# A nanobody against a Pseudoalteromonas ABM domain protein

The target was an ABM domain-containing protein from Pseudoalteromonas.

Target sequence: MSTNYVEIATFKLANGVTEADFLEQNEHFMAYIKAQPGLLYRSVSKHADSGVYTDLVYWNTLDDAKRVQAAFEHEPVCQQFAALIDKDSLSLALTEVVAQTPCSE

Starting nanobody: QVQLQESGGGLVQAGGSLRLSCAASGNTFFIDYTGWYRQAPGKEREFVAGIQNRRTNYADSVKGRFTISRDNAKNTVYLQMNSLKPEDTAVYYCAAKLVYEEYDYWGQGTQVTVSS

Backbone model:
Amino acid sequence: MSTNYVEIATFKLANGVTEADFLEQNEHFMAYIKAQPGLLYRSVSKHADSGVYTDLVYWNTLDDAKRVQAAFEHEPVCQQFAALIDKDSLSLALTEVVAQTPCSE
Amino acid sequence: QVQLQESGGGLVQAGGSLRLSCAASGNTFFIDYTGWYRQAPGKEREFVAGIQNRRTNYADSVKGRFTISRDNAKNTVYLQMNSLKPEDTAVYYCAAKLVYEEYDYWGQGTQVTVSS
């Protein structure tokens, strides 16, 4: 009986980074995150008018989310993904899931 | 893990200016909040200024004189202190909190002394 958590990141791409560059690196990051214990679901969407991306990651437990957050300190694929983000535009939240449809397995 | 190092303190005459720096290392991508606090001898540590996302807030005693800002390329948060008063004399500490962590990370502090 674990409380699920969702990470919510909104951001624009760093200066000079194209969506194609971002999506290419996102493929590498996706491969990494799929292998992480506790991942339930991830999607990245874009608001067409503003160019703001929303990255939603659902985790089985808070500890699962924290472990992957800690990985950004040293893991190259995480750092490479983070480098494509305009950090001045970045908003991060980690919230408890209090209602959801069941996740596919 | 986040490590914070303050710098820029020193002795300055009343009415002068200083800029403090708080350089962060470690897992800086997930820093949610960074703030400046100060502690004068014999007093409790008090809030000075904070920045979260792009929002800033200030203690009433420094509003209009101090400005907090952030340079994400350098992983550094600044406190620009103008119109300094002897009452601003204190050790200034930088603190940061990661997303959804309950405890703050603290620097070692930097002394600011404002002479009359």

The site spanned a helical surface, including target Lys66, Gln69, Phe72 and Glu73, and the stretch from Lys87 into the Ser91–Leu94 strand. Numbering is sequential along each chain, without an antibody scheme. All structures and binding outcomes here were predicted, not measured. Each design applied its swaps to the best nanobody so far, the working design, and was compared with it.

## 1. Phe29→Val and Arg54→Tyr

In CDR1, Phe29 lay against target Phe72, Ala82, Leu90 and Leu92. In CDR2, Arg54 hydrogen-bonded to the target's Asp88 backbone. With both swaps, the nanobody was predicted to bind far worse. It could not be placed reliably. Valine may have underfilled the hydrophobic patch, though the tyrosine could also have contributed.

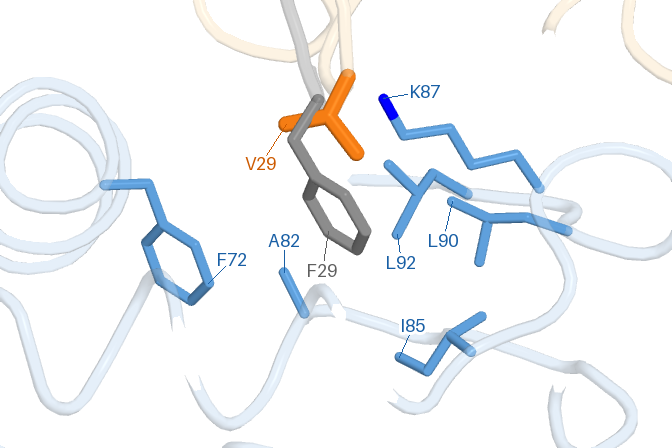
Phe29→Val near target Phe72, Ala82, Leu90 and Leu92, with the old side chain gray, the new one orange and target residues blue. Dashes in these pictures mark polar contacts in a single prediction; only those that persist from model to model count as bonds in the text.

## 2. Phe30→Trp and Arg54→Lys

Phe30, in CDR1, touched target Gln69, Phe72 and Leu92, while Arg54 bonded to Asp88. Once both swaps were in, predicted affinity was about unchanged, and neither was kept. Tryptophan retained those neighbors and added a hydrogen bond to the Gln69 backbone; lysine preserved the Asp88 bond. Both swaps conserved the original chemistry.

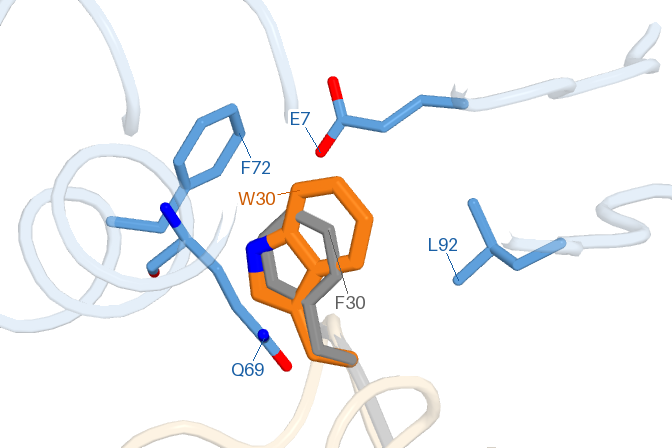
Phe30→Trp beside target Glu7, Gln69, Phe72 and Leu92.

## 3. Gly26→Lys and Phe29→Leu

Gly26, in CDR1, grazed target Glu73, and Phe29 occupied its hydrophobic patch. These swaps yielded a binder expected to grip far less firmly. No dependable pose emerged. A second failure without Phe29 suggested that its ring mattered, although losing glycine's flexibility might also have hurt.

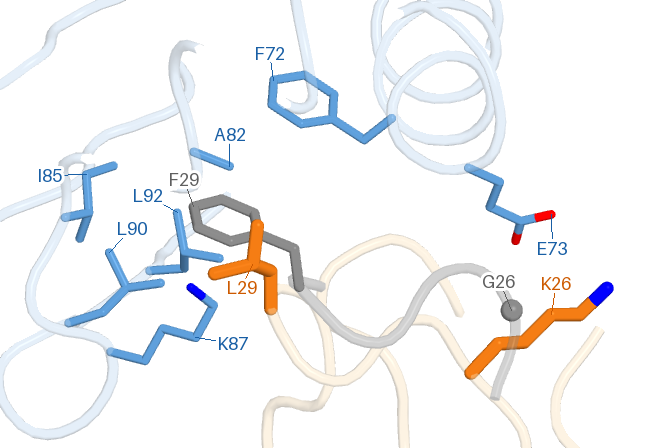
Phe29→Leu and Gly26→Lys with target Phe72, Glu73, Ala82, Leu90 and Leu92.

## 4. Asn53→Ser

Asn53, in CDR2, brushed target Leu90, Ser91 and Leu92. Predicted binding moved neither up nor down appreciably, and the swap was dropped. Serine made no lasting contact, and binder Val99 left target Leu94. Asn53 apparently contributed little at this stage.

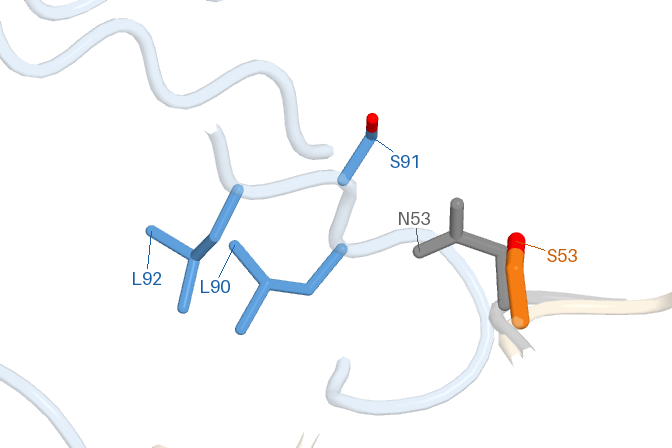
Asn53→Ser near target Leu90, Ser91 and Leu92.

## 5. Tyr100→Val

Tyr100, in CDR3, rested on target Tyr5, Leu62 and Leu94. The model suggested essentially unchanged binding, so tyrosine stayed. Valine touched target Lys66, Gln69 and Leu94 instead, implying that a large ring was dispensable here.

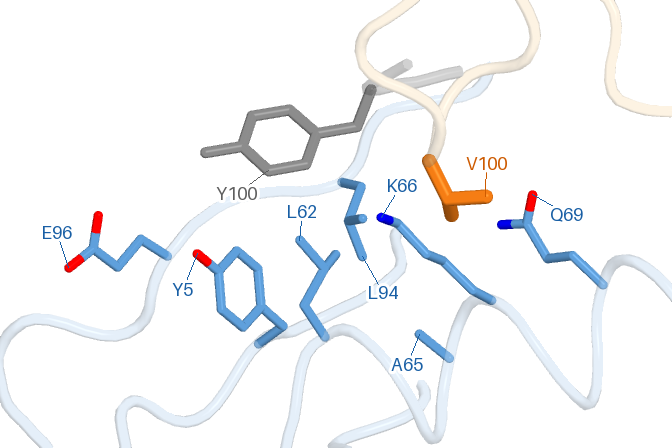
Tyr100→Val with target Tyr5, Leu62, Lys66, Gln69 and Leu94.

## 6. Phe30→Pro and Tyr100→Phe

Phe30 contacted target Gln69, Phe72 and Leu92; Tyr100 contacted Tyr5, Leu62 and Leu94. The computed verdict was severe impairment. The binding mode became uncertain. Proline, which removes the aromatic ring and constrains the backbone, was the likelier cause, but it was not tested alone.

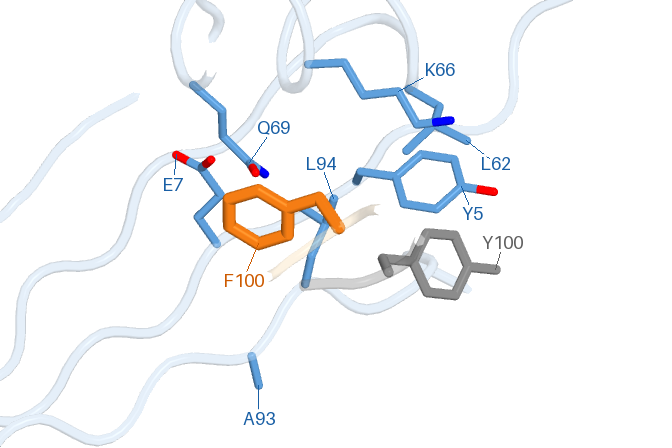
Tyr100→Phe, laid onto the earlier design's pose, near target Tyr5, Leu62 and Leu94.

## 7. Tyr33→Arg and Gln52→Ile

Neither Tyr33 in CDR1 nor Gln52 in CDR2 consistently touched the target. With these swaps, predicted binding was about the same, and they were set aside. The replacements also made no steady contact. Nearby, binder Asn53 and Arg54 engaged target Ser89, Ser91 and Leu92, while Phe30 lost target Leu92 and Val99 lost Leu94, perhaps an even trade.

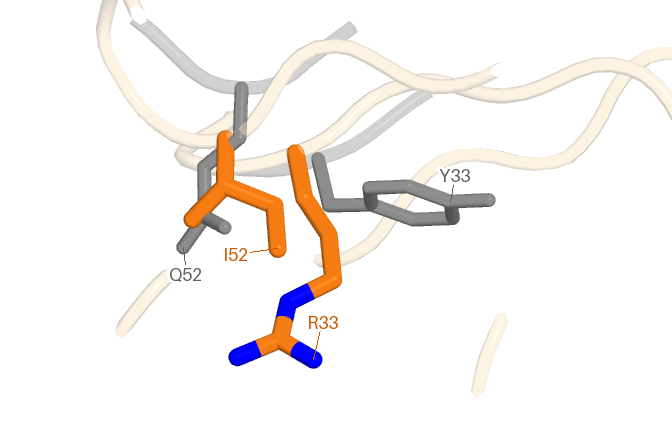
Tyr33→Arg and Gln52→Ile, with no target residue close enough to draw.

## 8. Tyr100→Ser

Tyr100 still leaned on target Tyr5, Leu62 and Leu94. Once serine replaced it, predicted affinity was higher, and this became the working design. Ser100 touched target Lys66 and hydrogen-bonded to Gln69. Binder Asn53 gained contact with target Ser91 and a bond to the Leu92 backbone, Arg54 met target Ser89, and Val99 lost Leu94. A small hydroxyl side chain probably suited the polar helix face better than tyrosine or valine had.

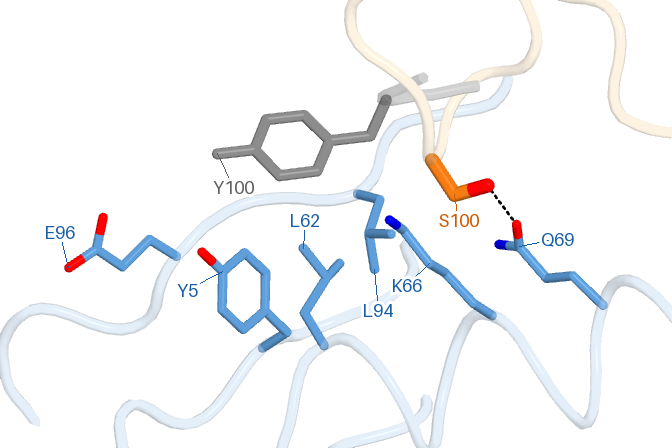
Tyr100→Ser with target Tyr5, Leu62, Lys66, Gln69 and Leu94.

## 9. Asp32→Lys and Ser100→Tyr

Asp32, in CDR1, skimmed target Leu92, while Ser100 engaged Lys66 and Gln69. The swaps gave a far weaker predicted grip. Lys32 found no stable partner. Tyrosine bonded to target Glu7 and Gln69, but CDR2's new contacts with target Ser89, Ser91 and Leu92 vanished. Its bulk may have shifted the nanobody, though the charge reversal at 32 could share the blame.

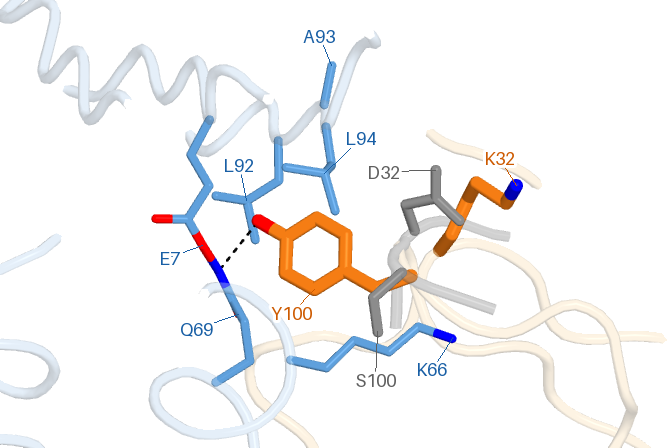
Ser100→Tyr and Asp32→Lys with target Glu7, Lys66, Gln69, Leu92 and Leu94.

## 10. Phe30→Lys

Phe30 sat among target Gln69, Phe72 and Leu92. Predicted binding went sharply downward. No convincing complex formed. This lone swap suggested that a flexible, charged chain could not substitute for a ring against these largely hydrophobic neighbors.

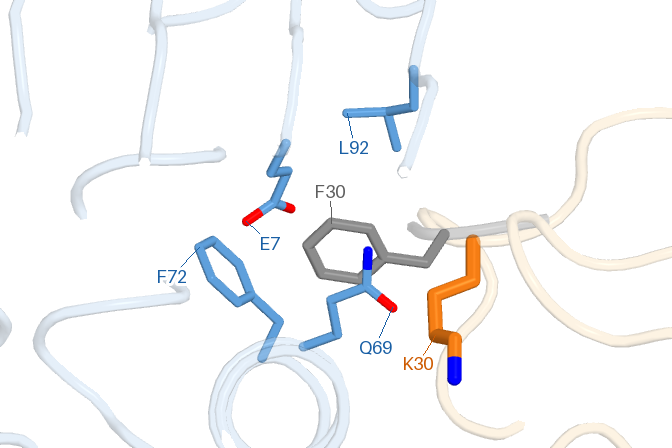
Phe30→Lys beside target Glu7, Gln69, Phe72 and Leu92.

## 11. Asn27→Lys

Asn27, in CDR1, hydrogen-bonded to the target's Gln69 backbone and touched Glu73. Modelling suggested poorer binding. Lysine lay against target Ala70 and Glu73, bonding to the latter through backbone, but made no salt bridge. Losing the Gln69 bond probably outweighed these contacts.

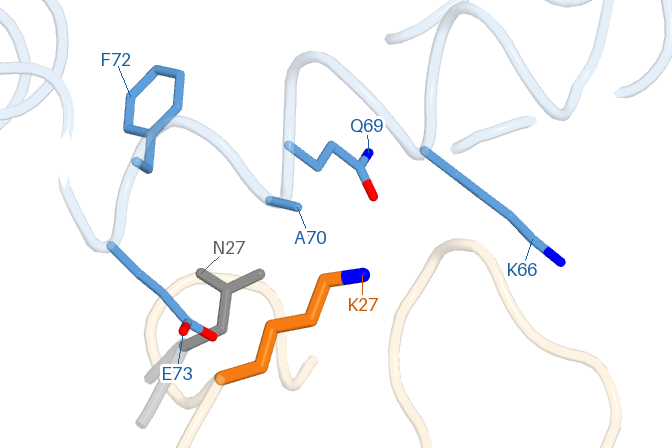
Asn27→Lys near target Gln69, Ala70 and Glu73.

## 12. Phe30→Tyr and Ser100→Glu

Phe30 touched target Gln69, Phe72 and Leu92, and Ser100 engaged Lys66 and Gln69. The predicted verdict was impairment. Tyrosine kept the ring contacts and bonded to target Glu7, but glutamate touched only target Leu94. Binder Glu101 gained a salt bridge to target Lys66, while CDR2 lost its Leu92 bond and Ser89 contact. Giving up serine plausibly hurt, though neither swap was isolated.

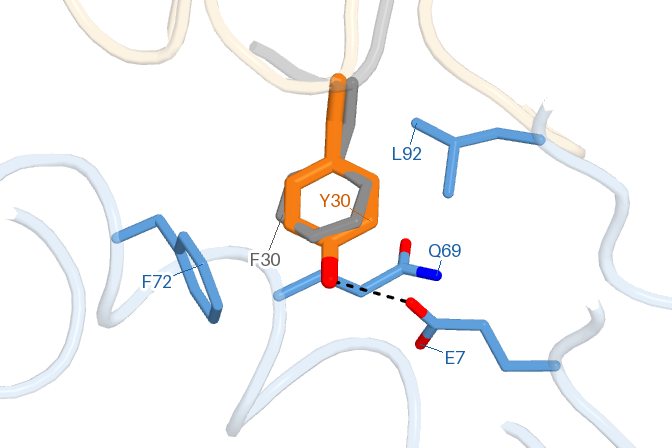
Phe30→Tyr beside target Glu7, Gln69, Phe72 and Leu92.

## 13. Phe30→Trp

Phe30 again started against target Gln69, Phe72 and Leu92. With tryptophan in place, the nanobody was predicted to bind better, and it became the working design. The indole kept those contacts, reached target Glu7 and hydrogen-bonded to the Gln69 backbone, likely benefiting from its broader surface and NH donor. Design 2 had shown no gain, so the benefit may have depended on having Ser100 or on avoiding Lys54.

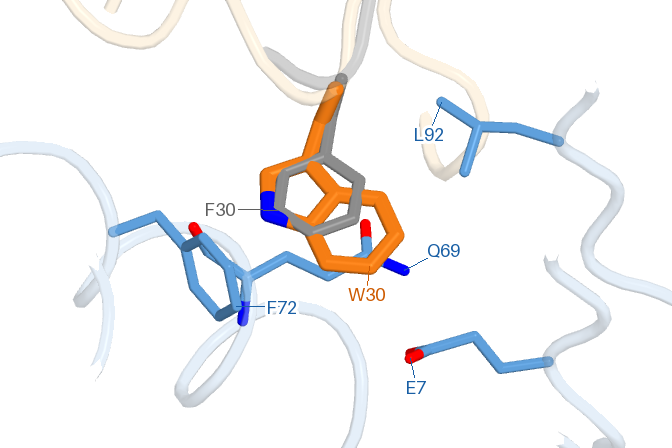
Phe30→Trp with target Glu7, Gln69, Phe72 and Leu92.

## 14. Asp32→Gln and Arg54→Leu

Asp32 only grazed target Leu92, and Arg54 rested on Ser89. Once both swaps were in, predicted affinity was higher, and the working design took both. Glutamine, longer and able to donate a hydrogen bond, reached the Leu92 backbone. Leucine kept the Ser89 contact without a charge. Either could have supplied the gain.

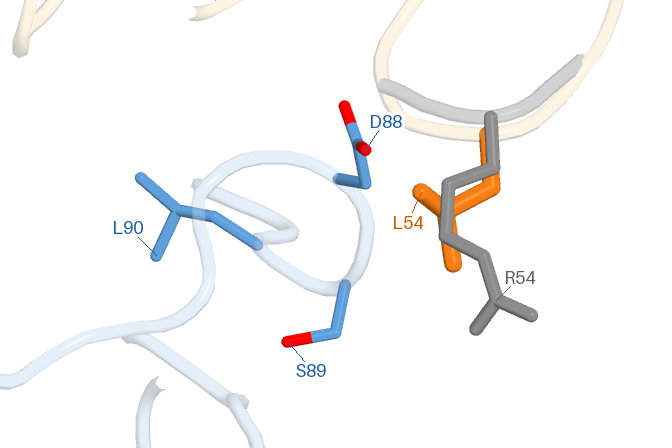
Arg54→Leu near target Asp88, Ser89 and Leu90.

## 15. Asn27→Thr

Asn27 held the target's Gln69 backbone and touched Glu73. Threonine yielded a binder expected to grip less firmly. It touched target Ala70 and Glu73 but, like lysine, missed the Gln69 bond. Binder Gln32 and Asn53 also lost bonds to target Leu92 and Ser91, respectively. New salt bridges, from binder Arg70 to target Asp88 and binder Glu101 to target Lys66, apparently did not compensate.

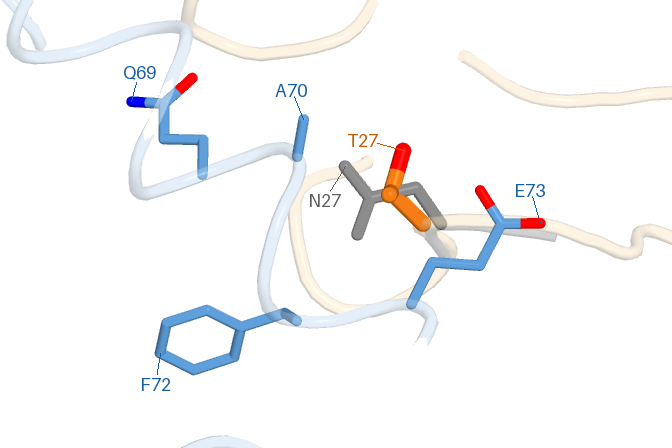
Asn27→Thr near target Gln69, Ala70, Phe72 and Glu73.

## 16. Asn27→Thr and Arg55→Glu

Asn27 engaged target Gln69 and Glu73; Arg55, in CDR2, had no regular partner. Predicted binding went downward. Threonine again lacked the Gln69 bond, and Glu55 stayed unengaged. Binder Gln32 and Asn53 lost their bonds to target Leu92, and Leu54 left target Ser89. Given design 15, threonine alone could explain the decline.

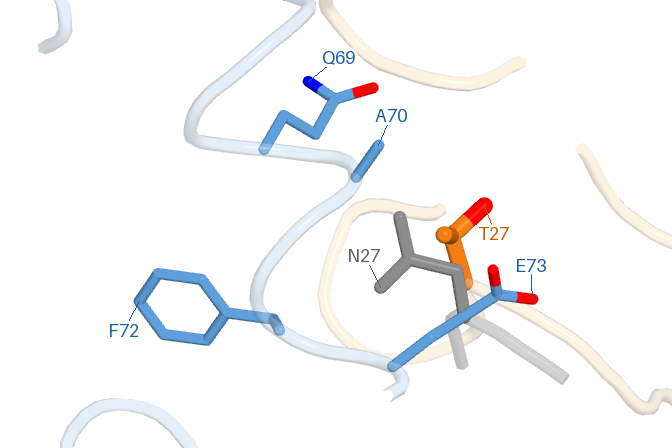
Asn27→Thr with target Gln69, Ala70, Phe72 and Glu73.

## 17. Thr28→Gln and Leu54→Lys

Thr28, in CDR1, lightly touched target Lys87, and Leu54 lay on Ser89. The model suggested far poorer binding. Glutamine made no steady contact, and lysine only brushed target Asp88 and Ser89. Binder Asn53 and framework Asn72 lost bonds to the target's Leu92 and Lys87 backbones, respectively. That edge seemed to loosen, but Lys54 had been tolerated in design 2, so the cause remained unclear.

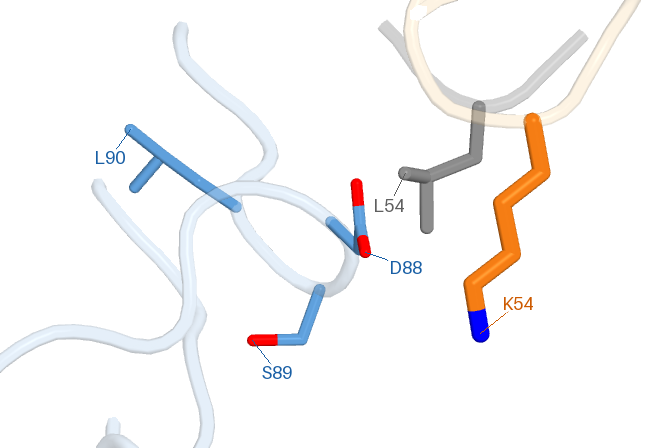
Leu54→Lys near target Asp88, Ser89 and Leu90.

## What the predictions favor

Design 14 was the best overall, with a confidently modelled interface and far better predicted binding than the start. It carried Phe30→Trp, Asp32→Gln, Arg54→Leu and Tyr100→Ser.

Final nanobody: QVQLQESGGGLVQAGGSLRLSCAASGNTFWIQYTGWYRQAPGKEREFVAGIQNLRTNYADSVKGRFTISRDNAKNTVYLQMNSLKPEDTAVYYCAAKLVSEEYDYWGQGTQVTVSS

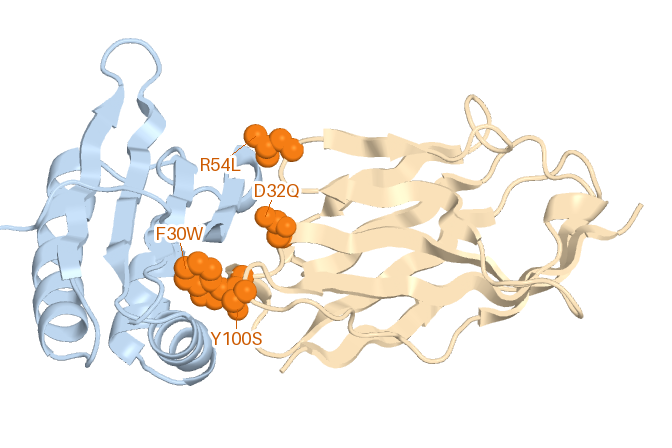
The whole final complex, with the target pale blue, the binder pale orange and side chains that differ from the start as orange spheres.

The predictions favor an aromatic core in CDR1: Phe29 against target Phe72, Ala82, Ile85 and Leu90, and Trp30 against Glu7, Gln69, Phe72 and Leu92. Around it, they favor neutral hydrogen-bonding side chains. Binder Asn27 and a small Ser100 hold target Gln69, Gln32 and Asn53 hold the Leu92 backbone, and Asn72 holds target Lys87 and Asp88. Binder Leu54 covers target Ser89 and Val99 covers Leu92 and Ala93, though neither one's contribution was isolated.

The clearest swaps to avoid are lysine at binder position 30 and lysine or threonine at 27. Smaller aliphatic residues at 29, proline at 30 and glutamate at 100 also look risky, although each was tested only alongside another swap. Extra salt bridges did not rescue designs that had lost hydrogen bonds to the target's Gln69 and Leu92.